# Designing a minibinder for a carboxypeptidase regulatory-like domain

The target was the carboxypeptidase regulatory-like domain-containing protein of Terriglobus roseus, possibly represented here by a single domain.

Target sequence: MAQQVGPPTGGTSWGLGRGGVSGNEKYLPPPTMRAVQGVVQNSKGEVIKGAMVYLKNERTSKLQSVSVDETGKFRFVQVPLKDDFKLWAQAADKKSPEKVISSFDTKTEVTRDLKVE

Starting binder sequence: SLEAEKERKYREAQYFADNNRELFDSEAVQRELERYLRMLRRARSVRELRRVIDAMRRFMRRLRA

Folding the sequences together gives this model.
């Protein structure tokens, strides 16, 4: 995890004082963006090179896509934490089931493996 | 529409809980989730719905910490 939500209000002001003396460095603002990543595999569990992965914002209908790398991995960055998305893969004429990326999932890195059958 | 969005978020909260059962292990946490689900259903405006969703997200973040 690259970021942590800091301790409750008052950081080290957490035990020592408030008013912005040196304690603020231990308090990080909540993240607003995240990464969504995973692998694309076939029904045998083998990775599928050359697949395309789609990420659709359910609020705006915006569609993004990336191709998987040589090991079948994909990664979207700068994905808004507060929006819901649908995620699926396409390989040749086959499509994986859609997976949900929910704003209720507050992880800053989300892994979703996709199976194209 | 507001009602469609409420239903979608209600279902997504249940889906999240079902896929993260370890976070919802205690009765206290389950009761708090149920309280939020009722607040989702009762929201009467987009603004109110947004506030409930944001509160739910903070609750979920605390469970994962």
């Amino acid at each position: 995890m690259a970021q942590q939500v800091g301790p409750p209000t008052g950081g080290t002001s957490w035990g020592l004082g408030r008013g912005g003396v040196s304690g603020n460095e231990k308090y990080l603002p909540p993240p607003t963006m995240r990464a969504v990543q995973g692998v694309v595999q076939n029904s045998k569990g083998e990775v599928i090179k050359g697949a395309m992965v789609y990420l659709k914002n359910e609020r705006t209908s915006k569609l993004q896509s990336v191709s998987v790398d040589e090991t079948g991995k994909f990664r979207f960055v700068q994905v808004p934490l507060k929006d819901d998305f649908k995620l699926w893969a396409q390989a040749a004429d086959k499509k994986s089931p859609e997976k949900v990326i929910s704003s209720f999932d507050t992880k800053t890195e989300v892994t979703r493996d996709l199976k194209v059958e | 529409s507001l009602e469609a969005e409420k239903e979608r978020k209600y279902r997504e909260a249940q889906y999240f809980a079902d896929n993260n059962r370890e976070l919802f292990d205690s009765e206290a946490v389950q009761r708090e989730l149920e309280r939020y689900l009722r607040m989702l259903r009762r929201a009467r405006s987009v603004r109110e719905l947004r506030r409930v969703i944001d509160a739910m997200r903070r609750f979920m973040r605390r469970l994962r910490a």

Every structure and every statement about binding below came from computation, and none was measured.

## The binder helices and the target loops

The first variant carried R64L in binder helix 4, where arginine formed a salt bridge with target D105 and lay against the like-charged K107. The swap was predicted to be neutral, so the starting design remained the parent, the best design so far. Leucine kept only the packing on K107. Losing an attraction and a repulsion together may have left little net change.

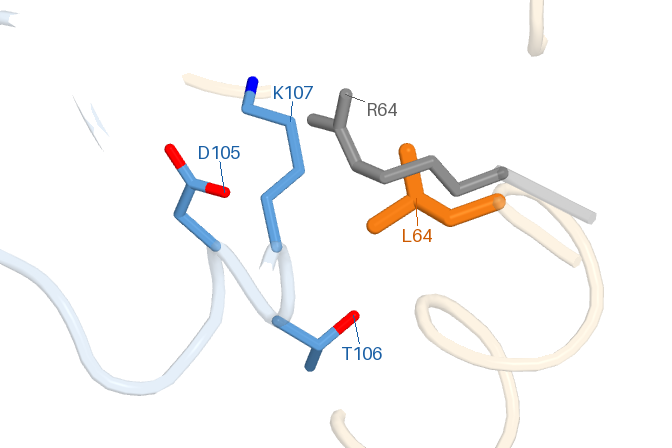
Binder swap R64L near target D105, T106 and K107, with the old side chain in gray, the new one in orange and target residues in blue. These views use one predicted model apiece and draw its polar contacts as dashes; the description keeps to bonds found in a majority of the models.

In helix 1, E12Y replaced a glutamate that touched target F104 and sat close to another acid, target D84. Predicted affinity rose sharply, and this variant became the parent. Tyrosine packed against target D84 and V100, hydrogen-bonded to E58 and made a backbone hydrogen bond with S102. Binder R8 also gained contact with target E58, and binder Y15 with V100. The swap probably both relieved repulsion and supplied a broad packing surface.

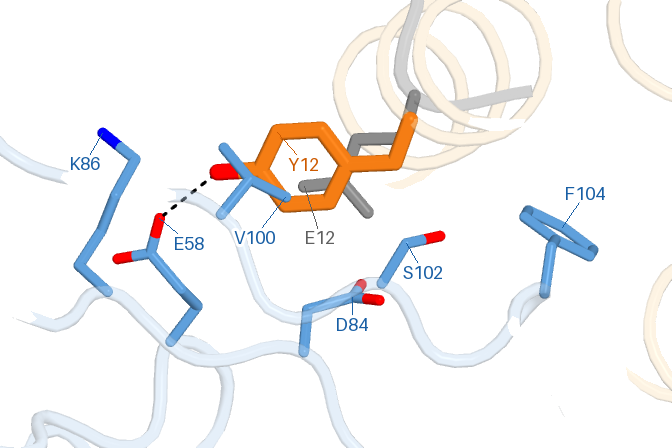
E12Y beside target E58, D84, K86, V100, S102 and F104.

R64V again removed the binder arginine that met target D105 and K107. It was predicted to be tolerated without benefit and was not kept. Valine only grazed target T106, suggesting that the arginine's contacts contributed little overall.

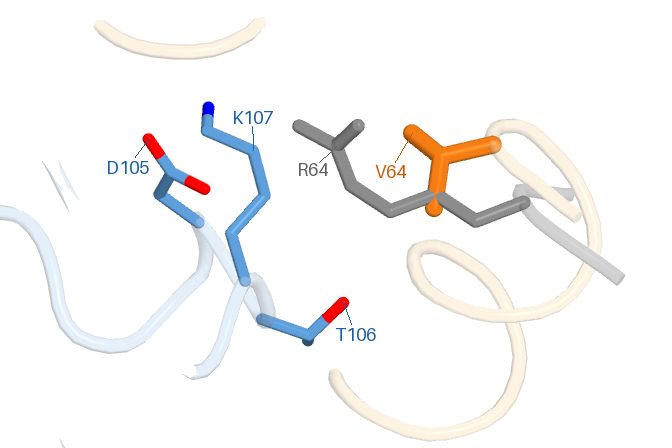
R64V near target D105, T106 and K107.

F16W enlarged a helix 1 ring that rested on target F104 and D105. The modelled interaction got weaker, so F16 stayed. Tryptophan touched the same residues, and the contacts alone did not explain the loss. Its larger ring may have fitted less well.

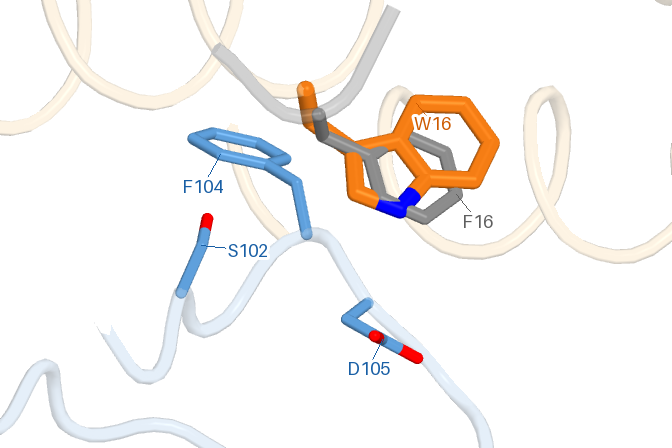
F16W with target S102, F104 and D105.

Binder K9 packed against target D84 and F104, formed a salt bridge with D84 and hydrogen-bonded to S103. The swap K9M was predicted to be severely damaging and was discarded. No reliable bound arrangement emerged. Methionine offers a long nonpolar chain but no charged amino group, so the lysine's polar contacts were probably central.

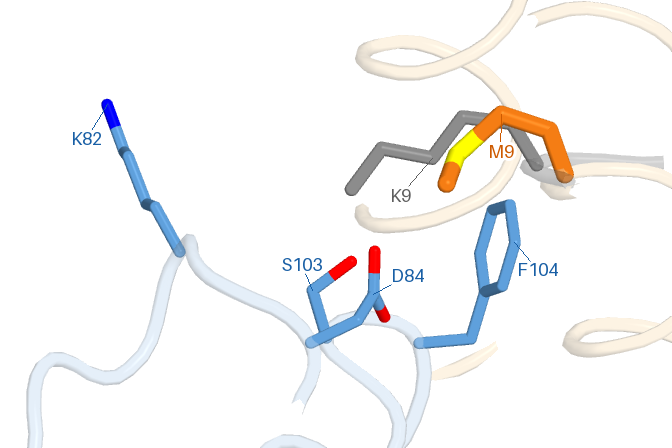
K9M with target K82, D84, S103 and F104.

R61A shortened a helix 4 side chain that lay against target T106. Predicted affinity held steady, and the parent was unchanged. Alanine scarcely reached T106, implying that this packing mattered little.

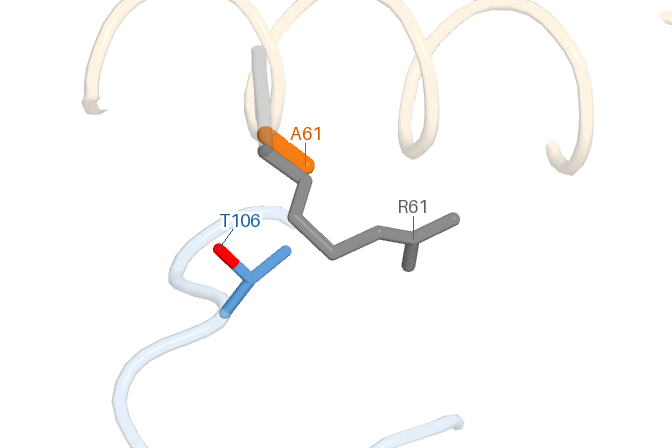
R61A beside target T106.

## Target V100 and the edges of the interface

Y15L exchanged the helix 1 tyrosine resting on target V100 for leucine. This variant was a better predicted binder and became the parent. Leucine still packed on V100, while binder Y12 gained contact with target F104 and lost its backbone hydrogen bond to S102. A small readjustment of the helix may have helped, although these changes offered no clear explanation.

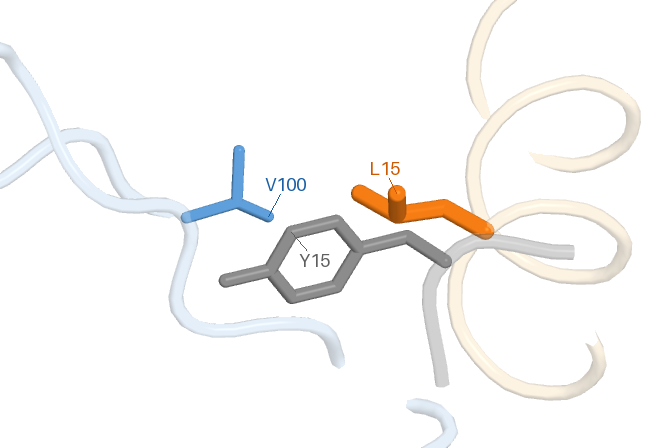
Y15L beside target V100.

R64Q put an uncharged amide in place of the binder arginine next to target D105 and K107. The modelled interaction was about as strong as before, so the swap was not adopted. Glutamine hydrogen-bonded to target T106, apparently with no net gain over arginine.

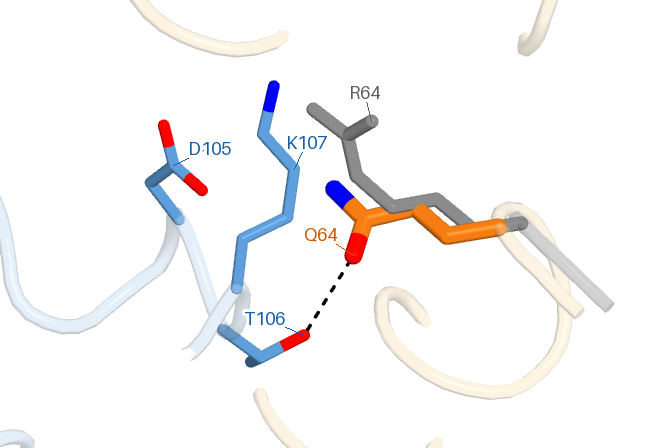
R64Q near target D105, T106 and K107.

N19D introduced a negative charge in helix 1, where asparagine had no consistent contact with the target. It was predicted to be beneficial and was carried forward. Aspartate merely brushed target V100, which could hardly explain the gain. Elsewhere, binder R8 reached target R59, and Y12 recovered its backbone hydrogen bond to S102. Packing was lost between binder K9 and target D84, Y12 and F104, and R57 and S103, so the effect may have been indirect.

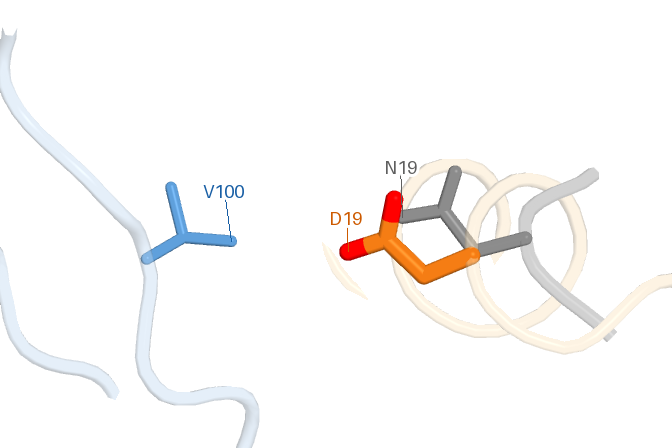
N19D near target V100.

## Helix 1 across target D84 and the neighbouring residues

The next variant combined R8I and F16L. Binder R8 had packed against target E58 and R59 and formed a salt bridge with D84, while binder F16 lay on target F104 and D105. Predicted affinity fell steeply, and both swaps were dropped. The binder could no longer be placed with confidence. Loss of the charge, the ring or both could have been responsible.

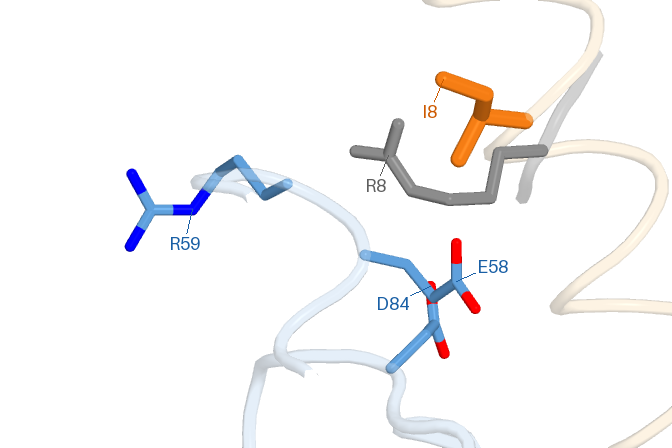
R8I near target E58, R59 and D84, with the variant laid onto the parent's pose.

Y12L removed the binder ring that packed against target D84, V100 and S102 and whose residue made a backbone hydrogen bond with S102. The result was a much poorer predicted binder, so tyrosine stayed. Leucine touched only target D84 and F104. Binder R57 regained packing on target S103, but R8 lost its packing on E58 and R59, and K9 lost a hydrogen bond to the K82 backbone. Hydrophobicity alone seemed insufficient without the reach of a ring.

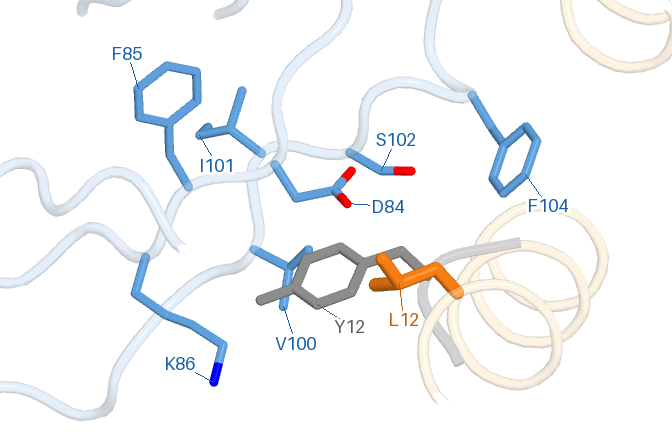
Y12L among target D84, F85, K86, V100, I101, S102 and F104.

## Contacts from target V100 to K107

L15Y and R64Q were then made together, replacing the binder leucine on target V100 and the arginine beside target D105 and K107. The pair was predicted to be advantageous and formed the new parent. Y15 packed on V100, and binder Y12 gained contact with target I101. Q64 packed against D105 and hydrogen-bonded to D105 and T106, including the T106 backbone.

Neither swap could be credited alone. R64Q had earlier been neutral in the predictions, and leucine had been preferred at position 15, but both results preceded N19D. The value of these side chains probably depended on the rest of the binder.

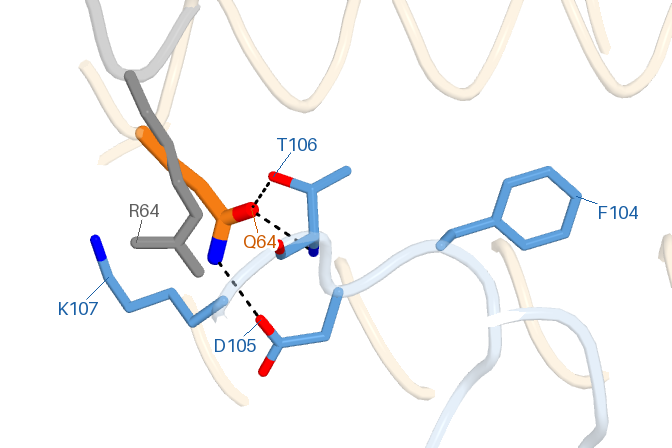
R64Q with target F104, D105, T106 and K107.

Y12K placed lysine where the binder tyrosine now spanned target E58, D84, V100, I101 and S102. The modelled interaction got far weaker, and the parent was retained. Lysine formed a salt bridge with E58, packed against D84, V100 and F104, and kept the backbone hydrogen bond to S102. Even a complementary charge apparently could not replace a flat, rigid ring.

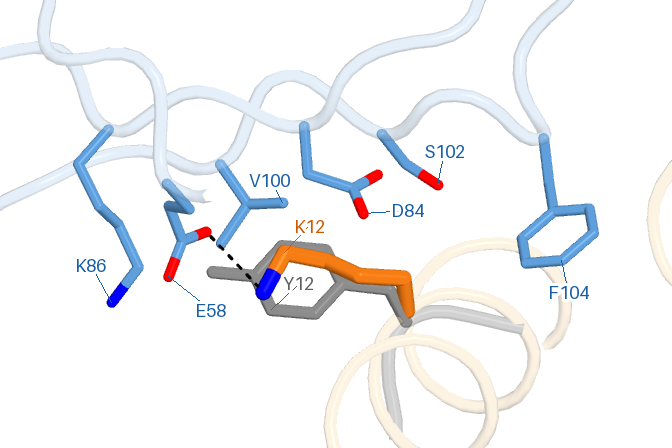
Y12K among target E58, D84, K86, V100, S102 and F104, with the parent laid onto the new pose.

## Helix 4 against target F104 and T106

R61F substituted an aromatic ring for the binder arginine on target T106. The prediction was essentially unchanged, and R61 stayed. Phenylalanine also packed on T106. Together with the alanine variant, this suggested a position indifferent to both size and charge.

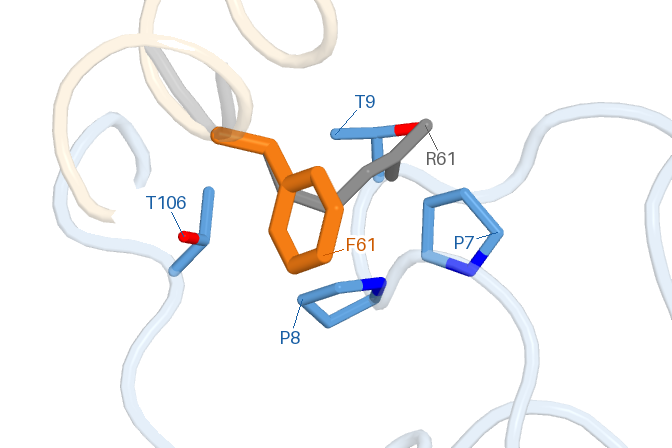
R61F near target P7, P8, T9 and T106, with the parent laid onto the new pose.

Binder M56 lay against target F104, and M56L gave it a branched side chain. The swap was predicted to be neutral and was not kept. Leucine preserved the contact, so either nonpolar residue seemed adequate there.

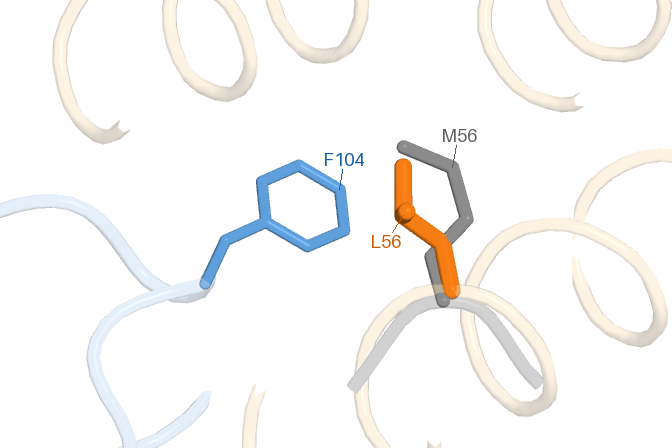
M56L beside target F104.

## The middle of helix 1

Y12Q and F16Y together altered the binder ring stretching from target E58 to S102 and the one resting on target F104 and D105. The combination was predicted to be strongly deleterious and was discarded. Q12 touched only D84 and F104, whereas Y16 kept the contacts of phenylalanine. Binder I53 also lost its packing on F104, and Q64 its hydrogen bond to D105. The other position 12 variants made loss of that ring the likelier cause, although F16Y was not tested alone.

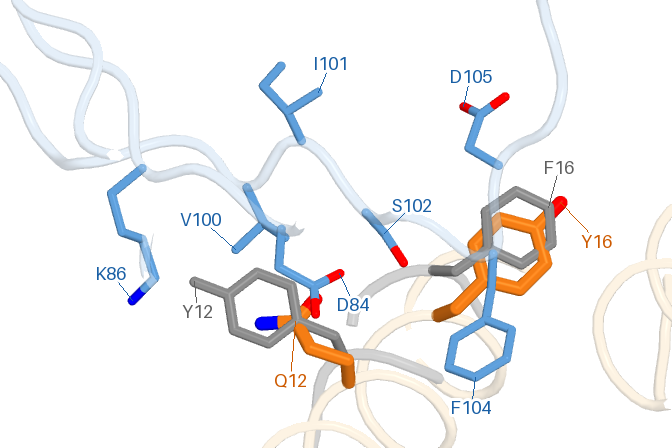
Y12Q and F16Y with target D84, K86, V100, I101, S102, F104 and D105.

Y12F removed just the hydroxyl from the binder tyrosine packed against target E58, D84, V100, I101 and S102. Predicted affinity stayed level, leaving the parent in place. Phenylalanine kept most of the packing and the backbone hydrogen bond to S102, touching target K86 but no longer I101. The ring therefore appeared to matter much more than its hydroxyl.

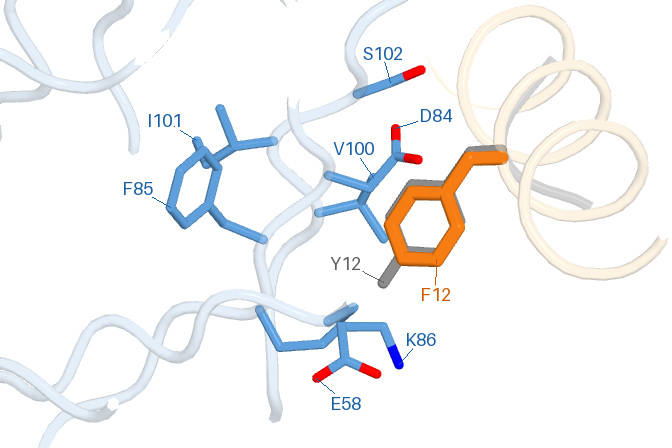
Y12F among target E58, D84, F85, K86, V100, I101 and S102.

A13G and F16L shrank binder side chains that both lay against target F104, with F16 also touching D105. This variant was a far poorer predicted binder and was not adopted. The binder shifted, with G13 barely reaching F104 and L16 making no lasting contact. Binder R8 lost its packing on target E58 and R59 and its salt bridge with D84. Thinner packing around F104 was a plausible cause, as was glycine's tendency to destabilize helices, but the swaps could not be separated.

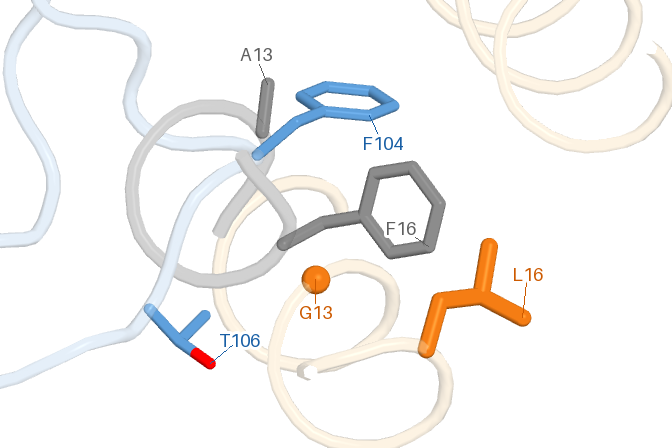
A13G and F16L near target F104 and T106, with the parent laid onto the new pose.

Y15F took the hydroxyl off the binder ring on target V100. It was predicted to be tolerated, with no gain, and Y15 was retained. Phenylalanine packed on V100 as well, suggesting that the contact was mainly nonpolar.

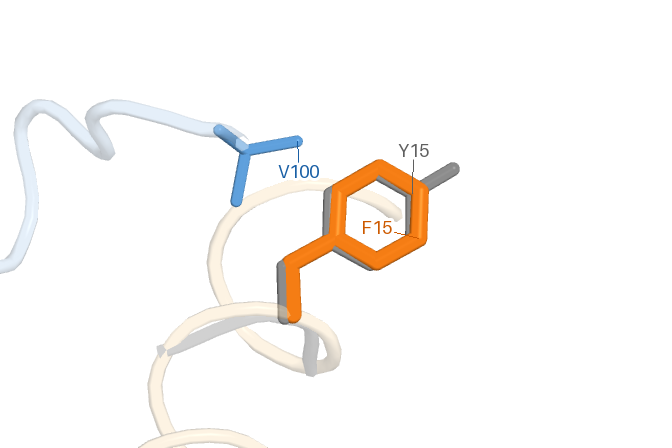
Y15F beside target V100.

## What the target wants from a binder

The best design overall was the parent formed by L15Y and R64Q. It differed from the start by E12Y, N19D and R64Q, and was a far better predicted binder with a confidently modelled interface.

Final binder sequence: SLEAEKERKYRYAQYFADDNRELFDSEAVQRELERYLRMLRRARSVRELRRVIDAMRRFMRRLQA

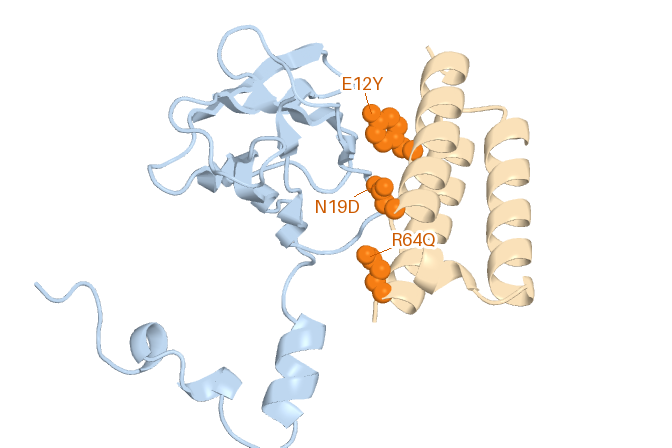
The final complex, with the target in pale blue, the binder in pale orange and the side chains that differ from the start as orange spheres.

The predictions favored an aromatic ring, tyrosine or phenylalanine, at binder position 12, lying across target E58, D84, V100 and S102. They also favored lysine at position 9, paired with target D84 and hydrogen-bonded to S103. Binder R8 shared the D84 contact, though its contribution was never isolated.

Target F104 sat at the centre of the packing, surrounded by binder K9, A13, F16, I53, M56, R57 and M60. Phenylalanine was the best supported choice at position 16, and methionine or leucine served at 56. At the edges, the predictions favored aspartate at 19 and, in combination, tyrosine at 15 with glutamine at 64. Phenylalanine also served at 15, and position 61 was permissive.

The models argued against glutamate, leucine or lysine at 12, methionine at 9 and tryptophan at 16. They also disfavored Y12Q paired with F16Y, and F16L paired with either R8I or A13G.